Researcher: The target is a DUF167 domain-containing protein from the Parcubacteria group, possibly just one domain of it.

Target: MKEYRIKVLAEQKRESVERARDGRLLVSVNAKRVEGRANERARGLVAEFLSVPVCDVSIVRGHNLPTKTIRVRTA

Starting nanobody: QVQLVESGGGLVQAGDSLRLSCAASGRTSTLSRAGWFRQAPGKERERVASINLFLGTTDYADSVKGRFTISRDNAKRTLYLQMNTLKPEDTAVYYCAARDFRGRTYWGQGTQVTVSS

Modelled complex:
Amino acid sequence: MKEYRIKVLAEQKRESVERARDGRLLVSVNAKRVEGRANERARGLVAEFLSVPVCDVSIVRGHNLPTKTIRVRTA
Amino acid sequence: QVQLVESGGGLVQAGDSLRLSCAASGRTSTLSRAGWFRQAPGKERERVASINLFLGTTDYADSVKGRFTISRDNAKRTLYLQMNTLKPEDTAVYYCAARDFRGRTYWGQGTQVTVSS
């Protein structure tokens, strides 16, 4: 499994995923920044962007920070 | 909006190599996957090779494994297909394609590859 960096922007009107020049994914979610909601929605968008099941995307560090480390299982 | 333009096609003999290029312009940061497809006359378009633009993982059709290599240069926004040991059955129009985070697919105009025996 490899680890990757993402940046999550919560409470956005439009949702999106973009590849940043610094190698992170920039993930804009509509979800509120409370009770893990933004994190769960970000996992969903990242999984869809990468074409992997959501259960194969986990946040392993930075749960309470905008910049997070994820682990992705690939086939 | 993303535009894709292929180049590098041509007429070659069996056993030759060619490298195709696909230049991308527009908002390419939203793209998740890119790849090459081909369509021979009278046949359905088929996937040749793809690359996940974030993970870097690649996938190939069985008919081209070991002969074709997909690669990219992010700084130039260019996707490549190195085609070695070409066969007459590789004759087709080759298309570059890319997919964004919403699942929308963008296509180039196609470039003809003809392999004579």
């Amino acid at each position: 499994m490899k680890e990757y960096r993402i940046k999550v922007l919560a409470e956005q009107k439009r949702e999106s995923v973009e590849r940043a020049r610094d190698g992170r994914l920039l993930v804009s979610v509509n979800a509120k920044r409370v009770e893990g909601r933004a994190n769960e929605r970000a996992r969903g968008l990242v999984a869809e962007f990468l074409s992997v099941p959501v259960c194969d995307v986990s946040i392993v560090r930075g749960h309470n920070l905008p910049t997070k480390t994820i682990r992705v299982r690939t086939a | 909006q993303v535009q894709l333009v292929e180049s590098g096609g041509g007429l070659v003999q069996a056993g030759d190599s060619l490298r195709l290029s696909c230049a991308a312009s527009g908002r390419t940061s939203t793209l998740s996957r890119a790849g090459w497809f081909r369509q021979a006359p009278g046949k359905e378009r088929e996937r040749v090779a793809s690359i996940n633009l974030f993970l870097g993982t690649t996938d190939y059709a069985d008919s081209v494994k070991g002969r074709f290599t997909i690669s990219r240069d992010n700084a130039k926004r260019t996707l490549y297909l190195q085609m070695n040991t070409l066969k007459p059955e590789d004759t087709a129009v080759y298309y570059c394609a890319a997919r964004d985070f919403r699942g929308r697919t963008y296509w180039g105009q196609g470039t003809q590859v003809t392999v004579s025996s």

What is the site like?

Modeller: It spans strands, loops and a helix, with the target's charged Glu18 and Arg19 beside a hydrophobic patch of Tyr4, Leu25, Phe49 and Leu50. The binder's CDR1 loop runs along the charged pair, CDR2 covers much of the patch, and CDR3 reaches target Ser16 and Phe49. Numbering is sequential along each chain, not an antibody scheme. All structures and binding changes here are computed predictions, not measurements.

Researcher: Take the best design so far as the reference. Suppose the binder receives Ser29→Asp + Leu53→Ile. What happens to binding?

Modeller: It probably weakens greatly. Binder Ser29 hydrogen-bonds to target Glu18 and the Arg19 backbone, while binder Leu53 rests against that arginine. The variant has no reliable pose, so repulsion between aspartate and Glu18 is only an inference.

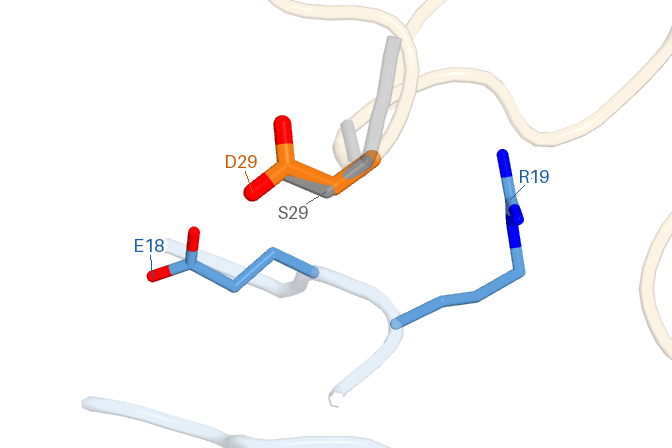
Ser29→Asp beside target Glu18 and Arg19, with the old side chain gray, the new one orange and target residues blue. These views use one predicted model apiece and draw its polar contacts as dashes; the text goes by what most predictions agree on, which may be fewer bonds.

Researcher: Is Thr57→Ile + Gly103→Met neutral for binding?

Modeller: No, it is predicted to be beneficial, and becomes the reference. In CDR2, Ile57 gains a contact with target Thr74, plausibly through its larger nonpolar surface. Met103 finds no steady partner, though binder Phe101 now meets target Glu48. Neither change can take sole credit.

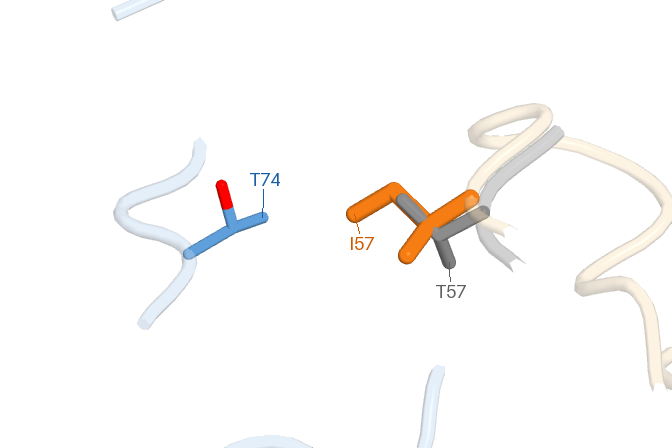
Thr57→Ile beside target Thr74.

Researcher: Is complex formation favoured or disfavoured by Ser32→Gly + Arg33→Val + Phe101→Trp?

Modeller: Favoured, in the prediction, and all three carry forward. Trp101 keeps phenylalanine's contacts with target Ser16, Val17, Leu45 and Phe49, exchanging Glu48 for Glu15; its broader ring may cover this partly nonpolar surface better. Gly32 eases away from target Phe49, which Val33 only grazes.

Elsewhere, binder Asn52 gains a hydrogen bond to the target's Leu50 backbone, binder Arg99 gains one to target Ser51, and binder Phe54 reaches target Arg19. The smaller CDR1 residues may let the loops settle closer.

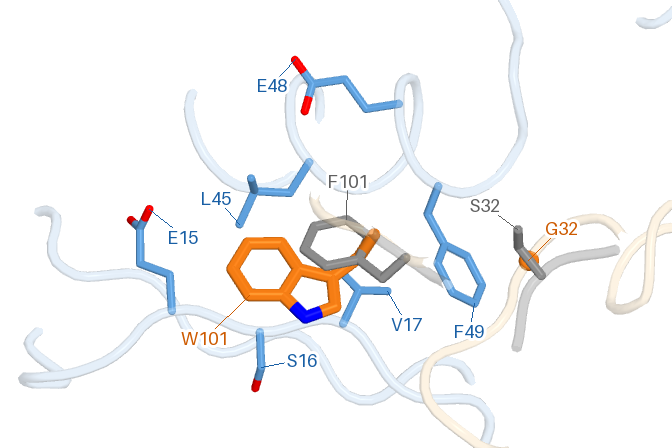
Phe101→Trp and Ser32→Gly with target Glu15, Val17, Leu45 and Phe49.

Researcher: What would you expect from Ser29→Ile + Arg99→His?

Modeller: Expect much weaker binding. No dependable complex emerges. Isoleucine lacks serine's hydroxyl for bonding to target Glu18, and histidine may fall short of target Ser51.

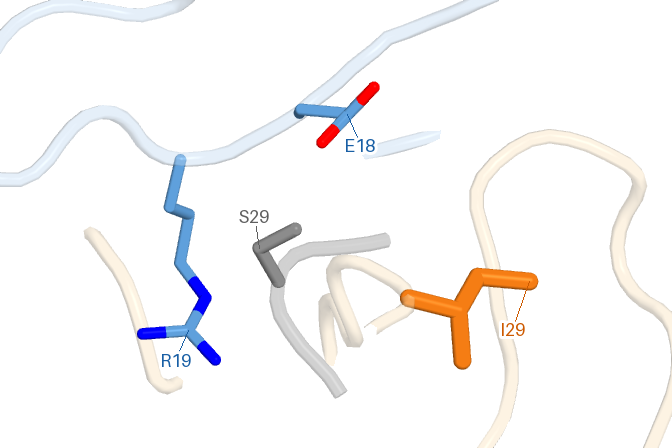
Ser29→Ile laid onto the reference pose, near target Glu18 and Arg19.

Researcher: Does Phe54→Thr + Leu55→Phe favour binding or disfavour it?

Modeller: It strongly disfavours predicted binding. Thr54 keeps target Tyr4 and Leu50 but loses Arg19 and Leu25, and binder Leu53 also leaves Arg19. Phe55 extends to target Lys2 and Thr74, which apparently cannot compensate for the missing ring next door.

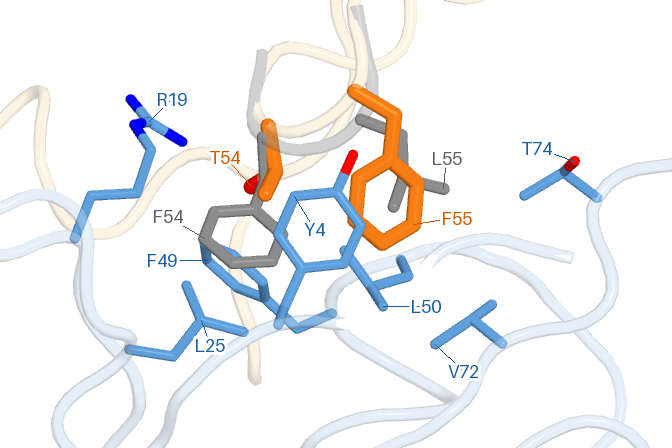
Phe54→Thr and Leu55→Phe among target Tyr4, Arg19, Leu25, Leu50 and Thr74.

Researcher: Suppose Ser29→Leu + Phe54→Ser + Leu55→Arg goes in. What happens?

Modeller: Binding probably drops sharply. The binder cannot be placed confidently. Both CDR2 residues normally cover target Tyr4 and Leu50, which likely suit polar replacements poorly, and Leu29 has no hydroxyl for target Glu18.

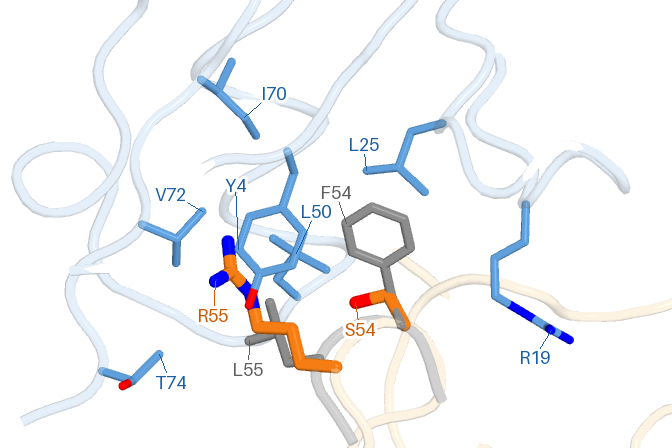
Phe54→Ser and Leu55→Arg laid onto the reference pose, near target Tyr4, Leu25 and Leu50.

Researcher: Is Ser29→Asn + Gly32→Val + Trp101→Asn neutral?

Modeller: No, it is predicted to be very detrimental. The pose is uncertain, but asparagine probably cannot replace tryptophan's coverage of target Val17, Leu45 and Phe49, and Val32 may crowd that same Phe49.

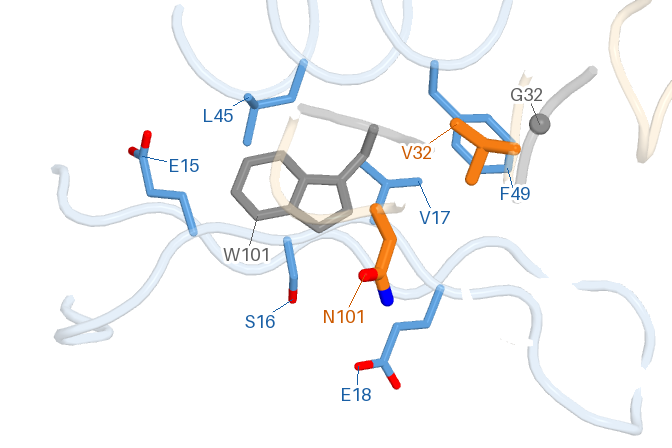
Trp101→Asn and Gly32→Val with target Val17, Leu45 and Phe49.

Researcher: Is complex formation helped or hindered by Leu31→Val + Gly32→Met + Asn52→Asp?

Modeller: Greatly hindered, as modelled. Val31 keeps the backbone hydrogen bond to target Arg19, and Met32 spreads across target Val17, Glu18, Arg19, Leu25 and Phe49. Yet binder positions 52 and 99 lose their hydrogen bonds, and binder Phe54 leaves Arg19. Methionine may act as a wedge, and aspartate cannot donate a hydrogen bond as asparagine does.

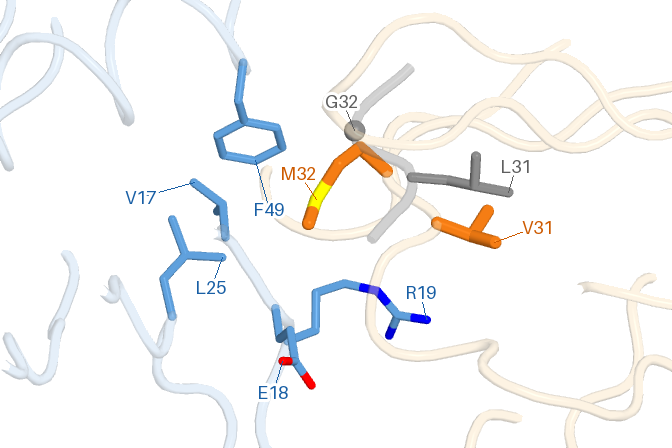
Gly32→Met and Leu31→Val with target Val17, Arg19, Leu25 and Phe49.

Researcher: What should I expect from Arg27→Lys + Leu31→Asn + Phe54→Pro?

Modeller: Far weaker binding, likely. No trustworthy arrangement appears. Lysine could in principle keep the salt bridge to target Glu18, but proline removes the aromatic ring from the hydrophobic patch and may distort CDR2.

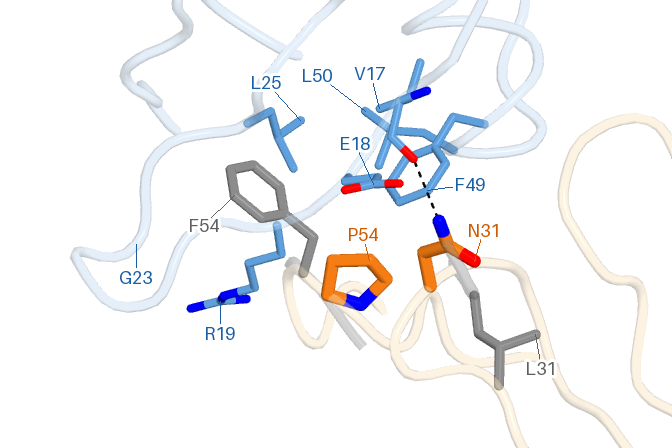
Phe54→Pro and Leu31→Asn with target Arg19, Leu25, Phe49 and Leu50.

Researcher: Does Leu31→Asn + Ile57→Glu favour binding?

Modeller: It heavily disfavours it in the prediction, leaving the pose unresolved. Glutamate puts a charge where isoleucine lies against target Thr74. Binder Leu31 bonds to target Arg19 through its backbone, so that contact doesn't explain any side-chain preference.

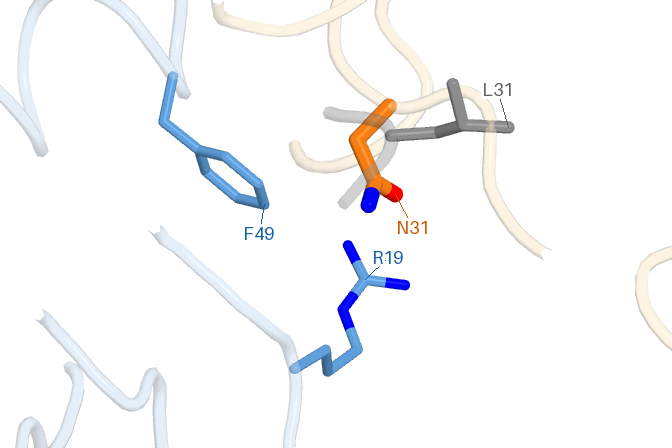
Leu31→Asn near target Arg19 and Phe49.

Researcher: Suppose the step is Asn52→Arg + Phe54→Gly. How does binding respond?

Modeller: It probably weakens severely, with no convincing pose. Asn52's bond to the target's Leu50 backbone is at stake, and glycine likely leaves a gap over target Tyr4, Leu25 and Leu50.

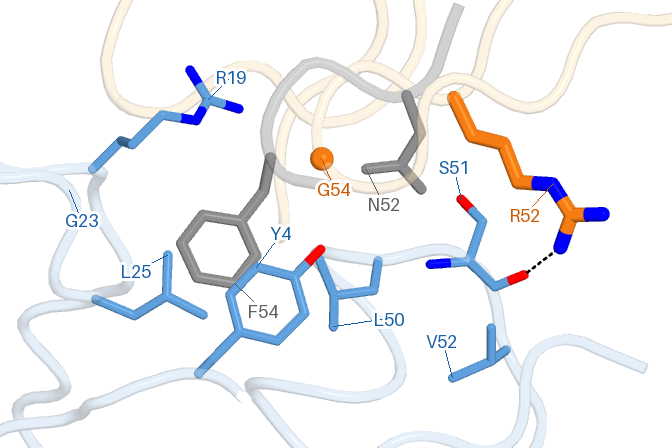
Phe54→Gly and Asn52→Arg with target Tyr4, Leu25, Leu50 and Ser51.

Researcher: Is Asn52→Pro + Arg99→Phe a neutral step?

Modeller: No, it is computed to be highly detrimental. Placement is unreliable, but neither new side chain can supply the former hydrogen bonds to the target's Leu50 backbone and Ser51.

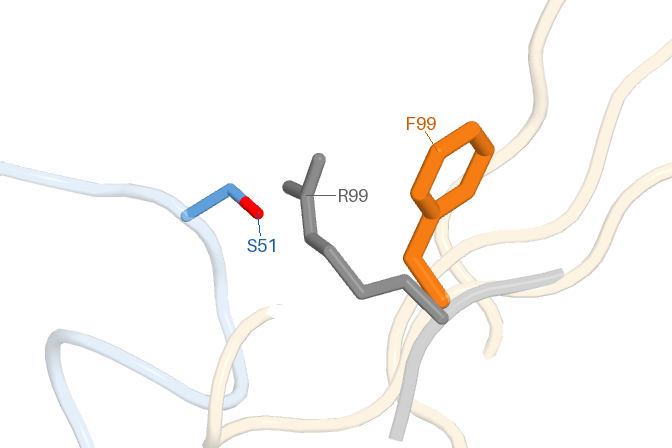
Arg99→Phe laid onto the reference pose, beside target Ser51.

Researcher: Is the complex favoured or disfavoured by Phe54→Arg + Trp101→Met?

Modeller: Strongly disfavoured, by prediction, and the binder sits differently. Arg54 hydrogen-bonds with target Arg19 and the Phe49 backbone but abandons Tyr4 and Leu25. Met101 meets target Glu48 and Ser51 instead of tryptophan's patch. The new polar contacts seem a poor exchange for aromatic packing.

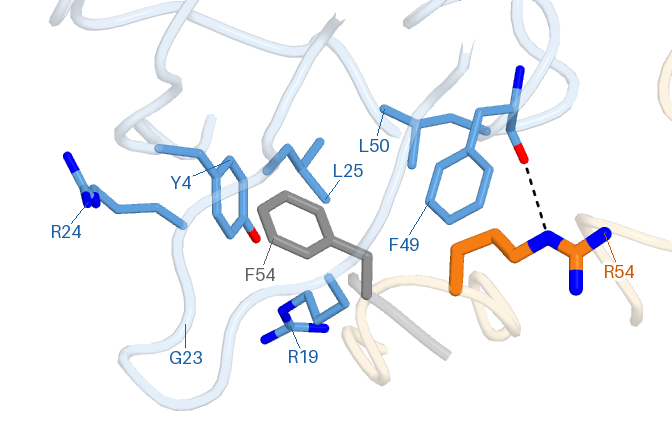
Phe54→Arg among target Tyr4, Arg19, Phe49 and Leu50.

Researcher: What would you expect with Ser29→Asp + Phe54→Asn?

Modeller: Expect a large loss of binding. With no settled pose, I can only infer that aspartate repels target Glu18 and that asparagine is too small and polar for the hydrophobic patch.

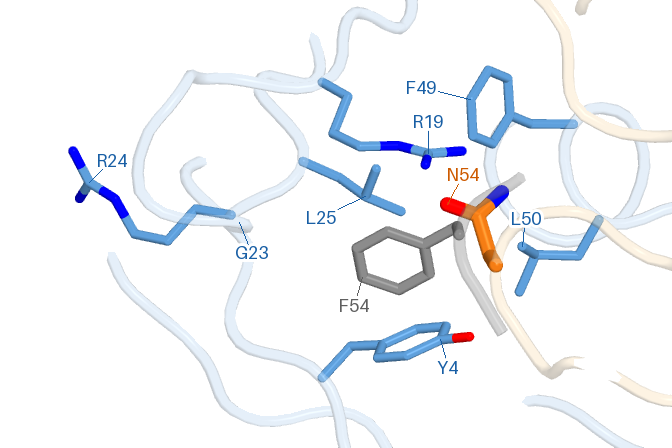
Phe54→Asn among target Tyr4, Arg19, Leu25 and Leu50.

Researcher: Does Thr28→Ser + Leu53→Ser help binding or hurt it?

Modeller: It hurts predicted binding badly, and the geometry becomes uncertain. Both original residues engage target Arg19, Thr28 through its backbone and Leu53 by packing. Serine could keep the former contact but probably sacrifices the latter.

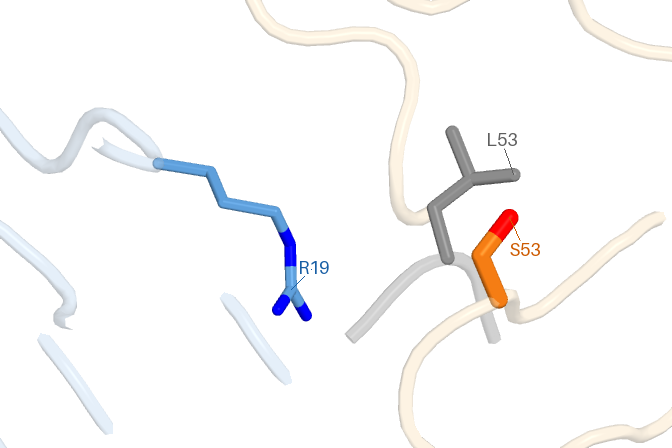
Leu53→Ser beside target Arg19.

Researcher: Suppose those positions take Thr28→Met + Leu53→Trp instead?

Modeller: Binding probably falls steeply, again without a credible pose. Tryptophan may be too bulky beside target Arg19, suggesting that leucine's shape matters, although Met28 could share the blame.

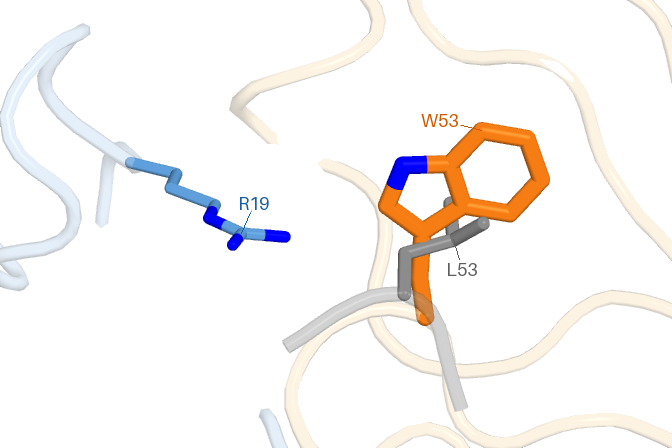
Leu53→Trp beside target Arg19.

Researcher: Is Gly32→His + Leu55→Arg neutral for binding?

Modeller: No, it is predicted to be very harmful. No clear docking emerges. Histidine may crowd target Phe49, while arginine brings charge to leucine's nonpolar seat on target Tyr4, Leu50 and Val72.

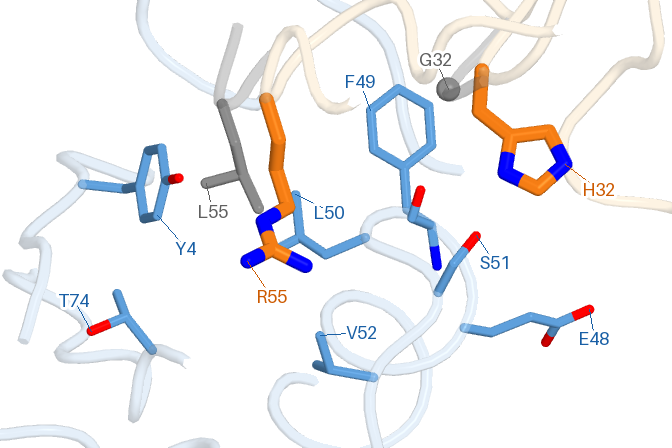
Leu55→Arg and Gly32→His with target Tyr4, Phe49 and Leu50.

Researcher: Is complex formation favoured or disfavoured by Leu31→Ile + Asn52→Arg?

Modeller: Favoured, as modelled, and this becomes the reference. Ile31 preserves the backbone bond to target Arg19. Arg52 bonds to the backbone of target Ser51 instead of Leu50 and lies against that serine, while binder Leu55 loses target Val72. Arginine's reach may suit this loop, though its effect is not isolated. Its earlier poor showing thus probably owes more to the accompanying Phe54→Gly.

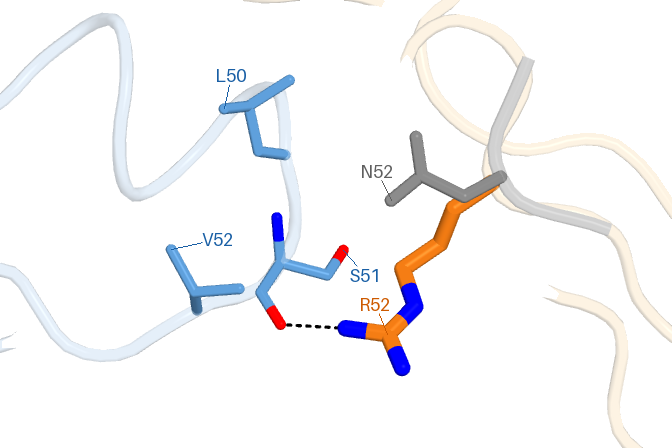
Asn52→Arg with target Leu50, Ser51 and Val52.

Researcher: What would you expect from Thr30→Leu + Met103→Arg?

Modeller: Much weaker binding, probably. In the reference, Thr30 rests on target Glu18, and Met103 now touches target Glu48. Leucine may fit poorly against Glu18, whereas arginine might have paired with Glu48. Without a dependable pose, the cause stays open.

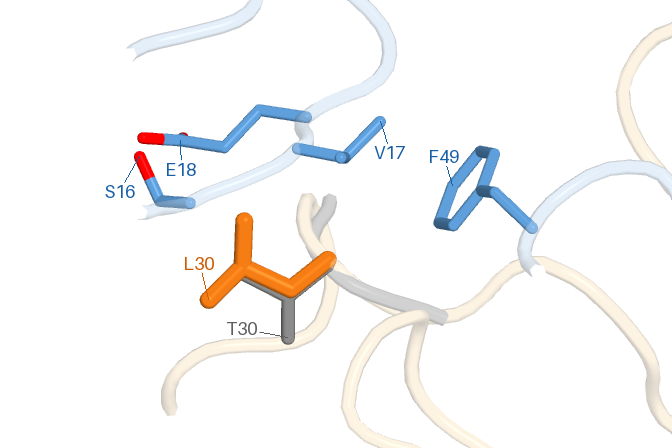
Thr30→Leu laid onto the reference pose, near target Ser16, Val17, Glu18 and Phe49.

Researcher: Which design comes out best?

Modeller: The one carrying Leu31→Ile + Ser32→Gly + Arg33→Val + Asn52→Arg + Thr57→Ile + Phe101→Trp + Gly103→Met. It is predicted to bind far better than the start, with a confidently modelled interface.

Its sequence: QVQLVESGGGLVQAGDSLRLSCAASGRTSTIGVAGWFRQAPGKERERVASIRLFLGITDYADSVKGRFTISRDNAKRTLYLQMNTLKPEDTAVYYCAARDWRMRTYWGQGTQVTVSS

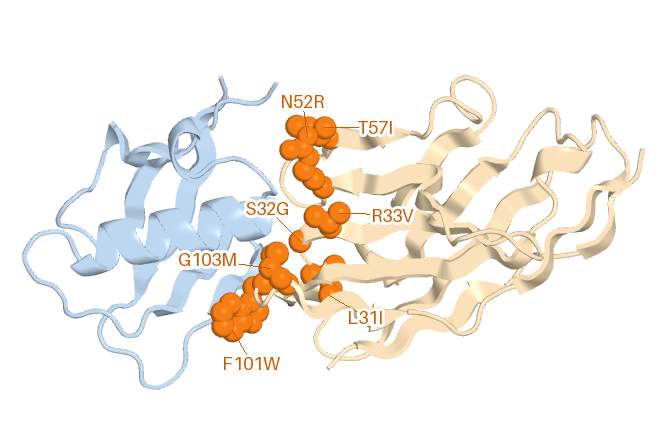
The final complex, with the target pale blue, the binder pale orange and side chains that differ from the start as orange spheres.

Researcher: So what does this target want from a binder?

Modeller: The predictions favour a CDR1 that grips target Arg19 through backbone hydrogen bonds, with binder Arg27, Ser29 and Thr30 meeting target Glu18. They favour hydrophobic packing from binder Leu53, Leu55 and Ile57, aromatic rings at 54 and 101, and hydrogen-bond donors at 52 and 99 facing target Ser51.

Because changes come in groups, individual preferences remain inferences. Still, the predictions argue against losing the binder's Ser29 or Phe54, adding bulk at 32, reshaping 53, or putting charge at 54, 55 or 57.